# Fitting a minibinder to a greasy surface with charged edges

How does a small protein cover exposed aromatic and aliphatic side chains while accommodating the charges beside them? That is the problem at this site on thiopurine S-methyltransferase from Allomyces macrogynus. Burying nonpolar surface is generally favorable, but charged groups need a partner or access to water.

Target sequence: MMPATQKSLAEESAAITSHWERSWQAPAQMWDNGLPPPALIKVVNEGRVPTGRVLVPGCGGGYDLPVLASPSRFALGLDVSSIAVNKAHETLRTNNVPEDQAAVIKADFFTFTNADLPPQLVQQTVPAPNPKAAPQFDAMFDYTFLCSFPPAWRRRWATRTAELIKPGGILITLMCPLAVYRGGPPYALSVKIYRALMRDDFEELEMNECESLPGNIGVEMLALWRRKEAGATSA

Starting binder, 76 residues: LLTYKELMKIYREIMKEKFPELKKKAKEKLLEDFPDMSKEERKKEIEEMARDFMKRGEKRFKHALERNPELYEEDE

Predicted structure:
């Protein structure tokens, strides 16, 4: 007989119901887990992220940047928050990321131009780019950024994303939170929303289940998209 | 303590009972995200979205149990 630890069926049912109902809620700590997502680590380790320049918009504490940074890949983080930018600088410093492999800037994803790029990226570009034009990246990693915008901004995000990625470049979306709740932030997303947003300017390359940090299990999938070449883009 | 299999059975019964509510939430979400979707297409998408969320919810519950083995007995 199990004297002190027996739970009634009613208590187990209530706990299970509570667990299920929490799956409807936006994750409270989705914004700053203190760690890079396992899905990003895997895709980088398997050589599926292009060399060159990679953008991480809404980089937050910058935990993704050390994973993306290498001798052949420059990771640029950007965020509008001074607090986030300061945390990301600290993340780069504590991970001993060389200055020629990553940087963080305070910038608005929708409006920043080549004039906002750090010197390391300007010095790498020959001929010097038009300072008023949008920068061009070989890849972009979107995680916890699209979900920060209400639905009305999704098309603007998609258009700007296509503008910032070179034709033939790669968009990596760790799509989350995949859920059905209304409101936000974070605003719930779905694979159908991403496919609708990407169809004009991107080709779907991969759509996979992925490993997640414990708090994000069941609400994430990883997709890779190729920016369509010029002349293949519809109106 | 209940076994792992017994807890999964209870979970699935609760999810079956909650499925109509999940479909209602999926409908509300689709109306918000795709206001121009036809009624016929929306009916199909509600079912697909609800079933996908059920699958994801079960994955989360299994993981929660597996991380907390003190919450159940071994299956016989």
């Amino acid at each position: 007989m199990m004297p002190a630890t027996q739970k009634s069926l009613a208590e187990e049912s209530a706990a299970i119901t509570s667990h299920w109902e929490r799956s409807w809620q936006a994750p409270a700590q989705m914004w700053d887990n203190g760690l890079p997502p396992p899905a990003l680590i895997k895709v980088v380790n398997e050589g599926r992220v292009p060399t060159g320049r990679v953008l991480v918009p809404g980089c937050g504490g910058g935990y993704d940047l050390p994973v993306l940074a290498s001798p052949s890949r420059f990771a640029l983080g950007l965020d509008v928050s001074s607090i986030a930018v300061n945390k990301a600088h600290e993340t780069l410093r504590t991970n001993n990321v060389p200055e020629d492999q990553a940087a963080v800037i305070k910038a608005d994803f929708f409006t920043f131009t080549n004039a906002d790029l750090p010197p390391q990226l300007v010095q790498q570009t020959v001929p010097a780019p038009n300072p008023k034009a949008a920068p061009q990246f070989d890849a972009m990693f979107d995680y916890t950024f699209l979900c920060s915008f209400p639905p009305a901004w999704r098309r603007r995000w998609a258009t700007r994303t296509a503008e910032l990625i070179k034709p033939g470049g790669i968009l990596i979306t760790l799509m989350c939170p995949l859920a059905v709740y209304r409101g936000g932030p974070p605003y719930a997303l779905s694979v159908k929303i991403y496919r609708a947003l990407m169809r004009d300017d991107f080709e779907e390359l991969e759509m996979n289940e992925c490993e997640s940090l414990p708090g994000n299990i069941g609400v994430e999938m990883l997709a890779l998209w190729r920016r369509k070449e010029a002349g293949a883009t519809s109106a | 303590l209940l076994t792992y299999k017994e807890l999964m059975k209870i979970y699935r019964e609760i999810m079956k009972e909650k499925f109509p509510e999940l479909k209602k939430k999926a409908k509300e979400k689709l109306l918000e995200d795709f206001p121009d979707m036809s009624k016929e297409e929306r009916k199909k998408e509600i079912e697909e979205m609800a079933r996908d969320f059920m699958k994801r919810g079960e994955k989360r519950f299994k993981h929660a149990l597996e991380r907390n083995p003190e919450l159940y007995e071994e299956d016989e």

All structures and outcomes here are computed, and none is measured in an experiment. Each round edits the parent, the best design so far. Edits always refer to the binder, which meets the target with two helices and nearby loops.

## 1. What does I14T/M15A do in the first helix?

Result: The design ranks worse, and the starting binder remains the parent.

Binder Ile14 lies against target Ser13 and Ile16, whereas threonine reaches only target Thr17. Binder position 15 touches target Trp20 as either methionine or alanine. Lost nonpolar cover over target Ile16 is a plausible cost, though the edits are not separated.

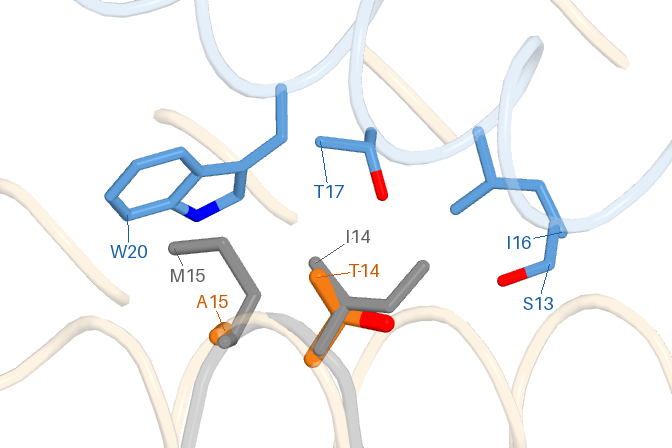
I14T/M15A near target Ser13, Ile16, Thr17 and Trp20, with old side chains gray, new ones orange and target residues blue. The close-ups each come from a single predicted structure, whose polar contacts are dashed; the text counts only contacts that most of the models share.

## 2. How does L1F/F53W/R67L fare at the N-terminus and second helix?

Result: It ranks worse, with no reliable predicted pose, and is dropped.

In the parent, Phe53 nestles among target Ser23, Trp24, Ala179 and Val180, Arg67 grazes target Pro214, and Leu1 has no lasting partner. Tryptophan might be too bulky at 53, but the uncertain structure leaves that a guess.

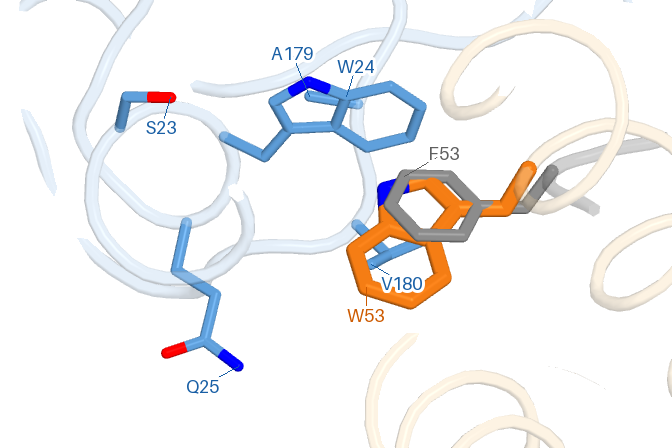
F53W with target Ser23, Trp24, Ala179 and Val180.

## 3. What about Y11F/M15A/M37E, in the first helix and following loop?

Result: Predicted binding is stronger, and this becomes the parent.

Binder Phe11 keeps tyrosine's contact with target Ile16 and adds Trp20, which binder Ala15 still touches. Binder Glu37 replaces methionine's packing against target Lys192 with a salt bridge, while binder Glu41 loses its own bridge there. A more nonpolar ring and a complementary charge both suit their surroundings, but neither can claim the gain alone.

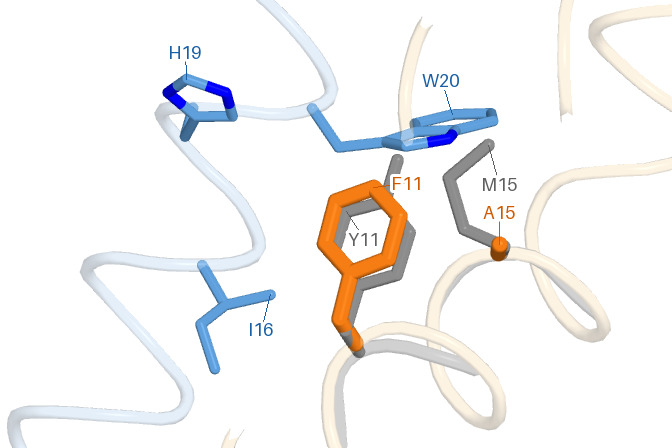
Y11F/M15A beside target Ile16, His19 and Trp20.

## 4. What happens with L22M/F61T, one edit in each helix?

Result: The model finds this design less likely to bind, so the parent stays.

Binder Met22 retains leucine's contact with target Trp24 and adds Val180. Binder Phe61 covers target Ile16 and His19, while threonine hydrogen-bonds to His19 and leaves Ile16. The new bond may not repay the loss of a broad nonpolar ring.

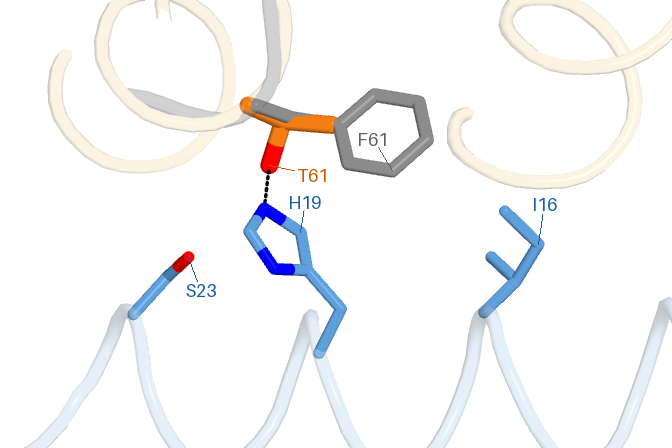
F61T near target Ile16, His19 and Ser23.

## 5. Does K25Q/A64Y, again spanning both helices, change the picture?

Result: The ranking is about level, and neither edit is carried forward.

Binder Lys25 touches target Trp24 and Val180, and glutamine keeps only Val180. Binder Tyr64 rests against target His19, which alanine hardly reaches. Elsewhere, binder Glu32 loses its salt bridge to target Arg182. These changes may cancel, or each may matter little.

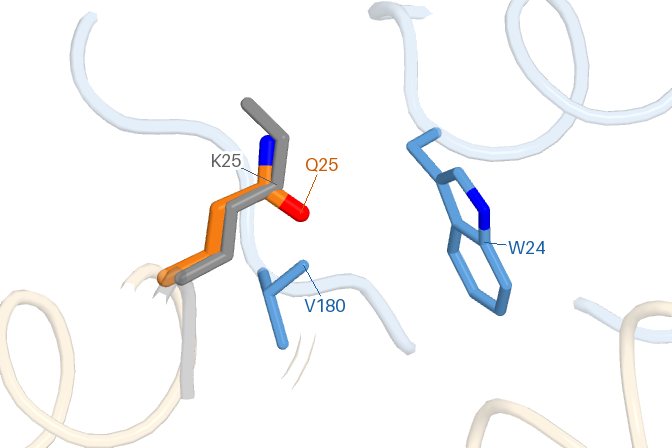
K25Q with target Trp24 and Val180.

## 6. How do the aromatic edits L7Y/E32W/H63W fare?

Result: They give a predicted loss and are set aside.

Binder Tyr7 hydrogen-bonds to target Glu12 and meets Ile16, both only brushed by leucine. Binder Trp63 adds target Pro214 to histidine's contact with Ile217. Binder Trp32 lies against target Pro151 and Arg182 but cannot make glutamate's salt bridge to that arginine. The extra packing may not offset the lost charge pair.

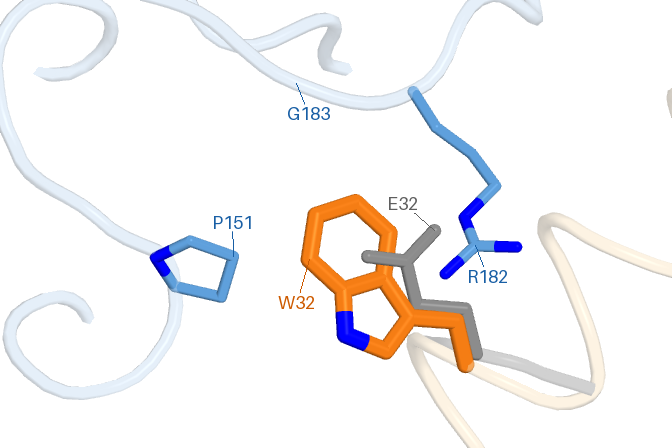
E32W beside target Pro151, Arg182 and Gly183.

## 7. What comes of replacing an alanine in each helix with A26V/A64Y?

Result: The design ranks better and takes over as parent.

Binder Tyr64 again reaches target His19, where alanine offers little. Binder Val26 just brushes target Val180, while alanine has no steady partner. Since A64Y also appears in the level round 5, its companion edit seems to matter, though valine's faint contact does not explain how.

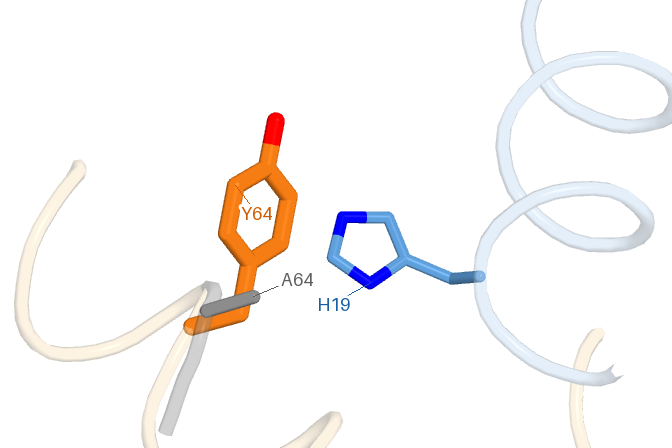
A64Y next to target His19.

## 8. What follows from K18N/K29F/E37Q, in the first helix and following loop?

Result: Predicted binding is weaker, and the parent is unchanged.

Binder Asn18 loses lysine's contact with target Trp20, and binder Gln37 gives up the salt bridge to target Lys192. Binder Phe29 meets target Val180, Ser190 and Ile193 but lacks lysine's hydrogen bond to the target's Ala188 backbone. The pose also shifts, pulling binder Phe11 off target Ile16 and Trp20, so the cost cannot be traced to one edit.

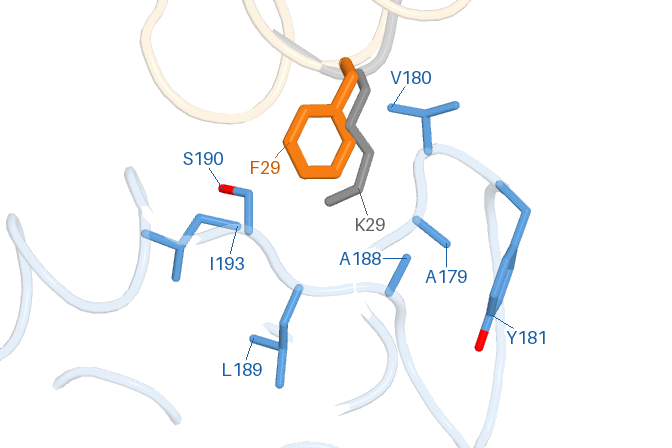
K29F among target Val180, Ala188, Ser190 and Ile193.

## 9. Where does L22W/Y64H, one edit per helix, land?

Result: It ranks worse than the parent and is discarded.

Binder Trp22 touches target Trp20 and Trp24, just as leucine does. Binder His64 keeps tyrosine's contact with target His19 and adds a hydrogen bond. Binder Lys18 leaves target Trp20, but other contacts form there, so the interface offers no clear explanation.

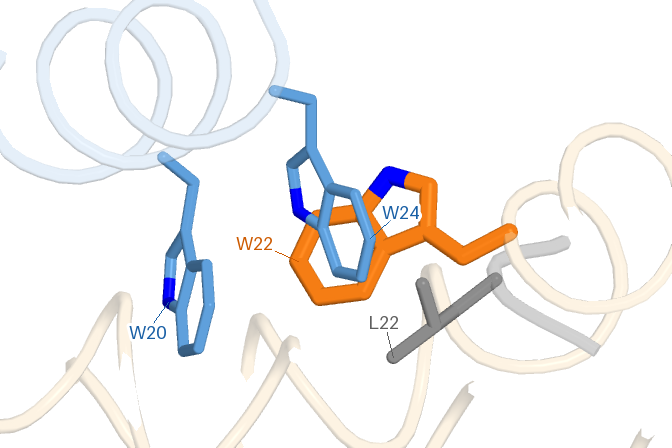
L22W with target Trp20 and Trp24.

## 10. What is the effect of L7Y/I14T/R56P across the two helices?

Result: The predicted loss is large, and the parent stands.

Binder Tyr7 again hydrogen-bonds to target Glu12, and binder Thr14 again leaves target Ser13 and Ile16. Binder Arg56 pairs with target Glu209 and lies along Gly218 and Met221, while proline keeps only Gly218. Proline also lacks the backbone NH that helices use, so it may disturb the binder itself.

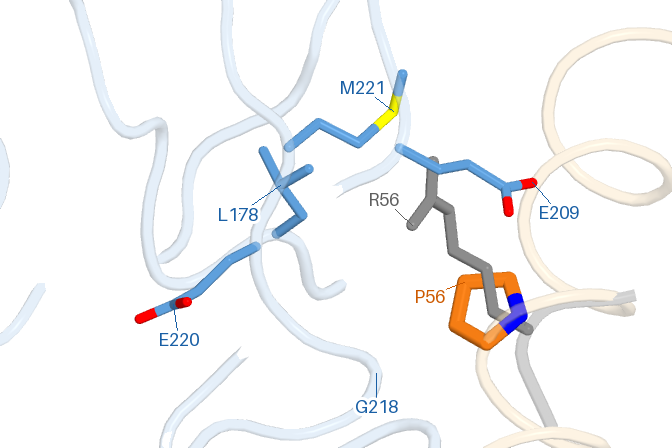
R56P near target Glu209, Gly218 and Met221.

## 11. How does the model judge the helix edits K25Q/E45D/F53Y?

Result: The design is more likely to bind, by the model, and becomes the parent.

Binder Tyr53 preserves phenylalanine's packing against target Trp24, Leu178, Ala179 and Val180, and adds a hydrogen bond to the Ala179 backbone. Binder Asp45 keeps glutamate's salt bridge to target Lys192, and binder position 25 moves from target Trp24 to Val180. Adding a bond without sacrificing packing is an attractive explanation, though F53Y is never tested alone.

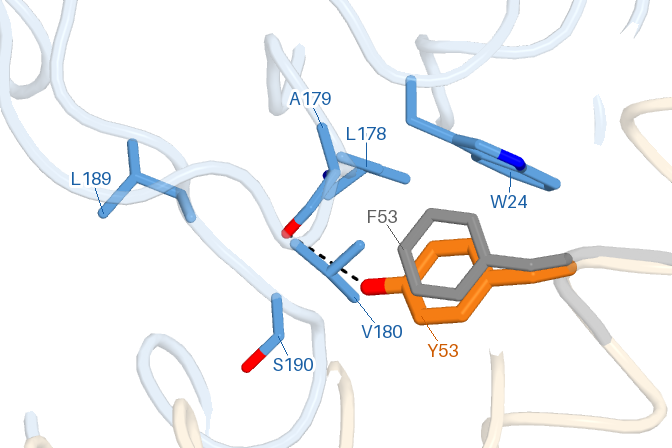
F53Y among target Trp24, Leu178, Ala179 and Val180.

## 12. What does L7V/F34N do in the first helix and following loop?

Result: It ranks far worse and is not kept.

Binder position 7 only skims target Glu12 and Ile16, as leucine or valine. Binder Phe34 covers target Lys192, Ile193 and Ala196, whereas asparagine scarcely reaches the first two. This points to the missing ring, since a small polar amide is a poor cover for that largely aliphatic surface.

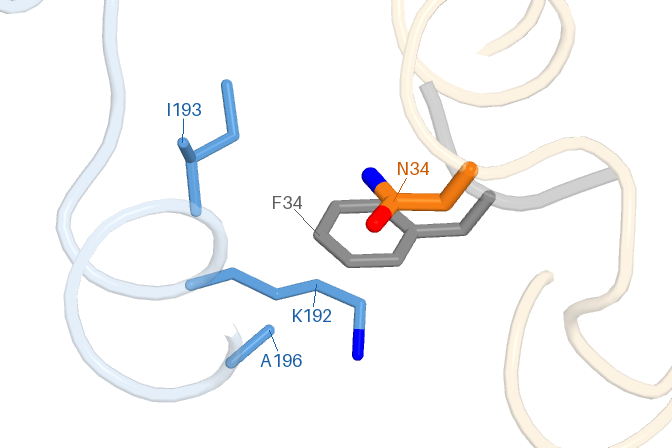
F34N beside target Lys192, Ile193 and Ala196.

## 13. What about F34A/K59Y/R60M, in that loop and the second helix?

Result: Predicted binding is much weaker, so the parent remains.

Binder Ala34 has no lasting target contact. Binder Tyr59 adds target Gly218 to lysine's contact with Ile217. Binder Met60 touches target Ser23 and Gly218 but loses arginine's hydrogen bond to the target's Ile217 backbone. Either that bond or the vacated phenylalanine patch could contribute to the drop.

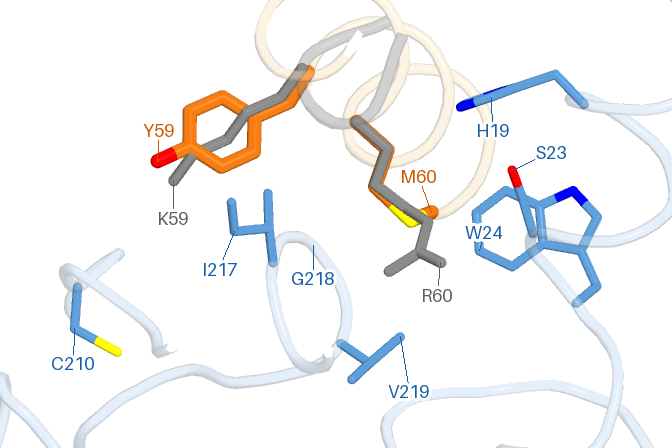
R60M/K59Y near target Ser23, Ile217, Gly218 and Val219.

## 14. How does I10L/K29M/D33W play out along the first helix?

Result: This is a predicted loss, and the edits are left behind.

Binder Leu10 keeps isoleucine's contact with target Ile16 and adds Glu12. Binder Met29 removes a like-charge approach to target Arg154, but also loses lysine's hydrogen bond to the target's Ala188 backbone and most of its packing. Binder Trp33 still touches target Ile193, without aspartate's salt bridge to Arg154. The lost interactions probably outweigh the relief from repulsion.

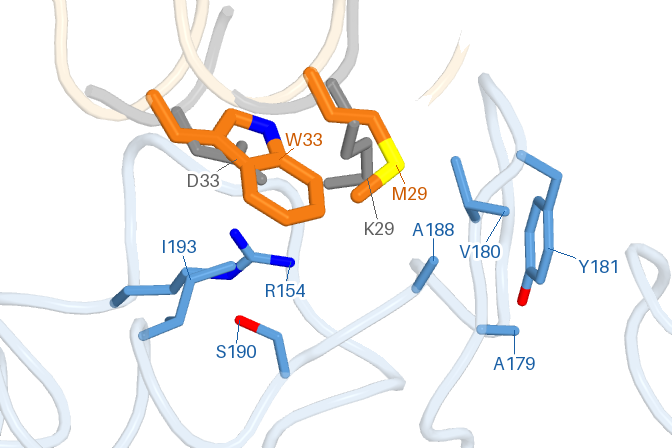
K29M/D33W with target Arg154, Val180, Ala188 and Ile193.

## 15. What happens with E32L/F34L/R56F, across both helices and their connecting loop?

Result: The design ranks far worse, and the parent holds.

Binder Leu32 forfeits the salt bridge to target Arg182, and binder Leu34 keeps only target Lys192 from phenylalanine's patch. Binder Phe56 packs against target Leu178, Gly218 and Met221, but loses arginine's bridge to Glu209 and hydrogen bond to the Gly218 backbone. Nonpolar bulk seems a poor substitute, though the blame cannot be divided.

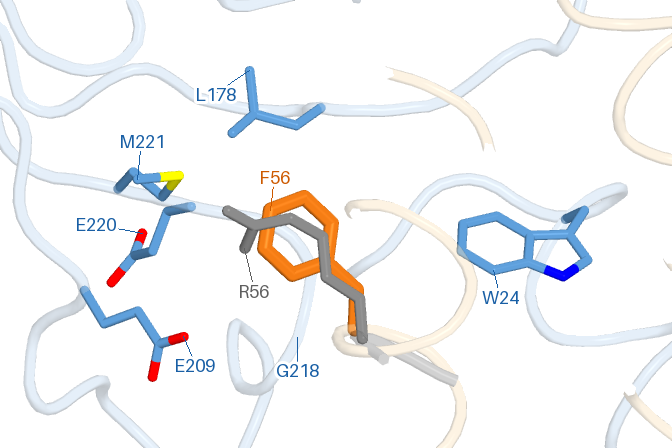
R56F among target Leu178, Glu209, Gly218 and Met221.

## The best design

The round 11 design is best overall. It carries Y11F/M15A/K25Q/A26V/M37E/E45D/F53Y/A64Y, ranks far better than the start and has a confidently predicted interface.

Final sequence: LLTYKELMKIFREIAKEKFPELKKQVKEKLLEDFPDESKEERKKDIEEMARDYMKRGEKRFKHYLERNPELYEEDE

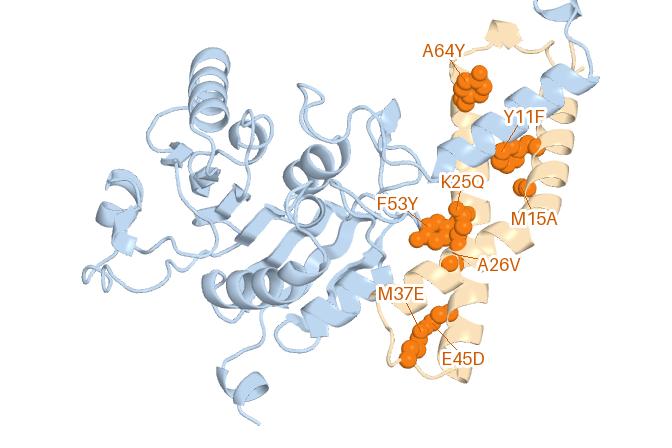
The final complex, with the target pale blue, the binder pale orange and side chains that differ from the start as orange spheres.

## What this target wants

The predictions favor nonpolar cover over the target's helices: binder Phe11, Ile14 and Phe61 around target Ile16, and binder Leu22 against target Trp20 and Trp24. Binder Phe34, over target Lys192, Ile193 and Ala196, looks especially important, since every design replacing it ranks far worse. Tyrosine suits binder position 53, where it both packs and bonds to the target's Ala179 backbone, and binder position 64, beside target His19.

They also favor matched charges: binder Glu32 with target Arg182, binder Asp33 with target Arg154, binder Glu37 and Asp45 with target Lys192, and binder Arg56 with target Glu209. Binder Lys29, Arg56 and Arg60 also donate hydrogen bonds to the target's loop backbone.

Because the edits come in groups, these preferences are inferences. They argue against shrinking the nonpolar side chains at binder positions 14, 34 and 61, placing proline in the second helix, or trading salt bridges and backbone hydrogen bonds for greasy bulk.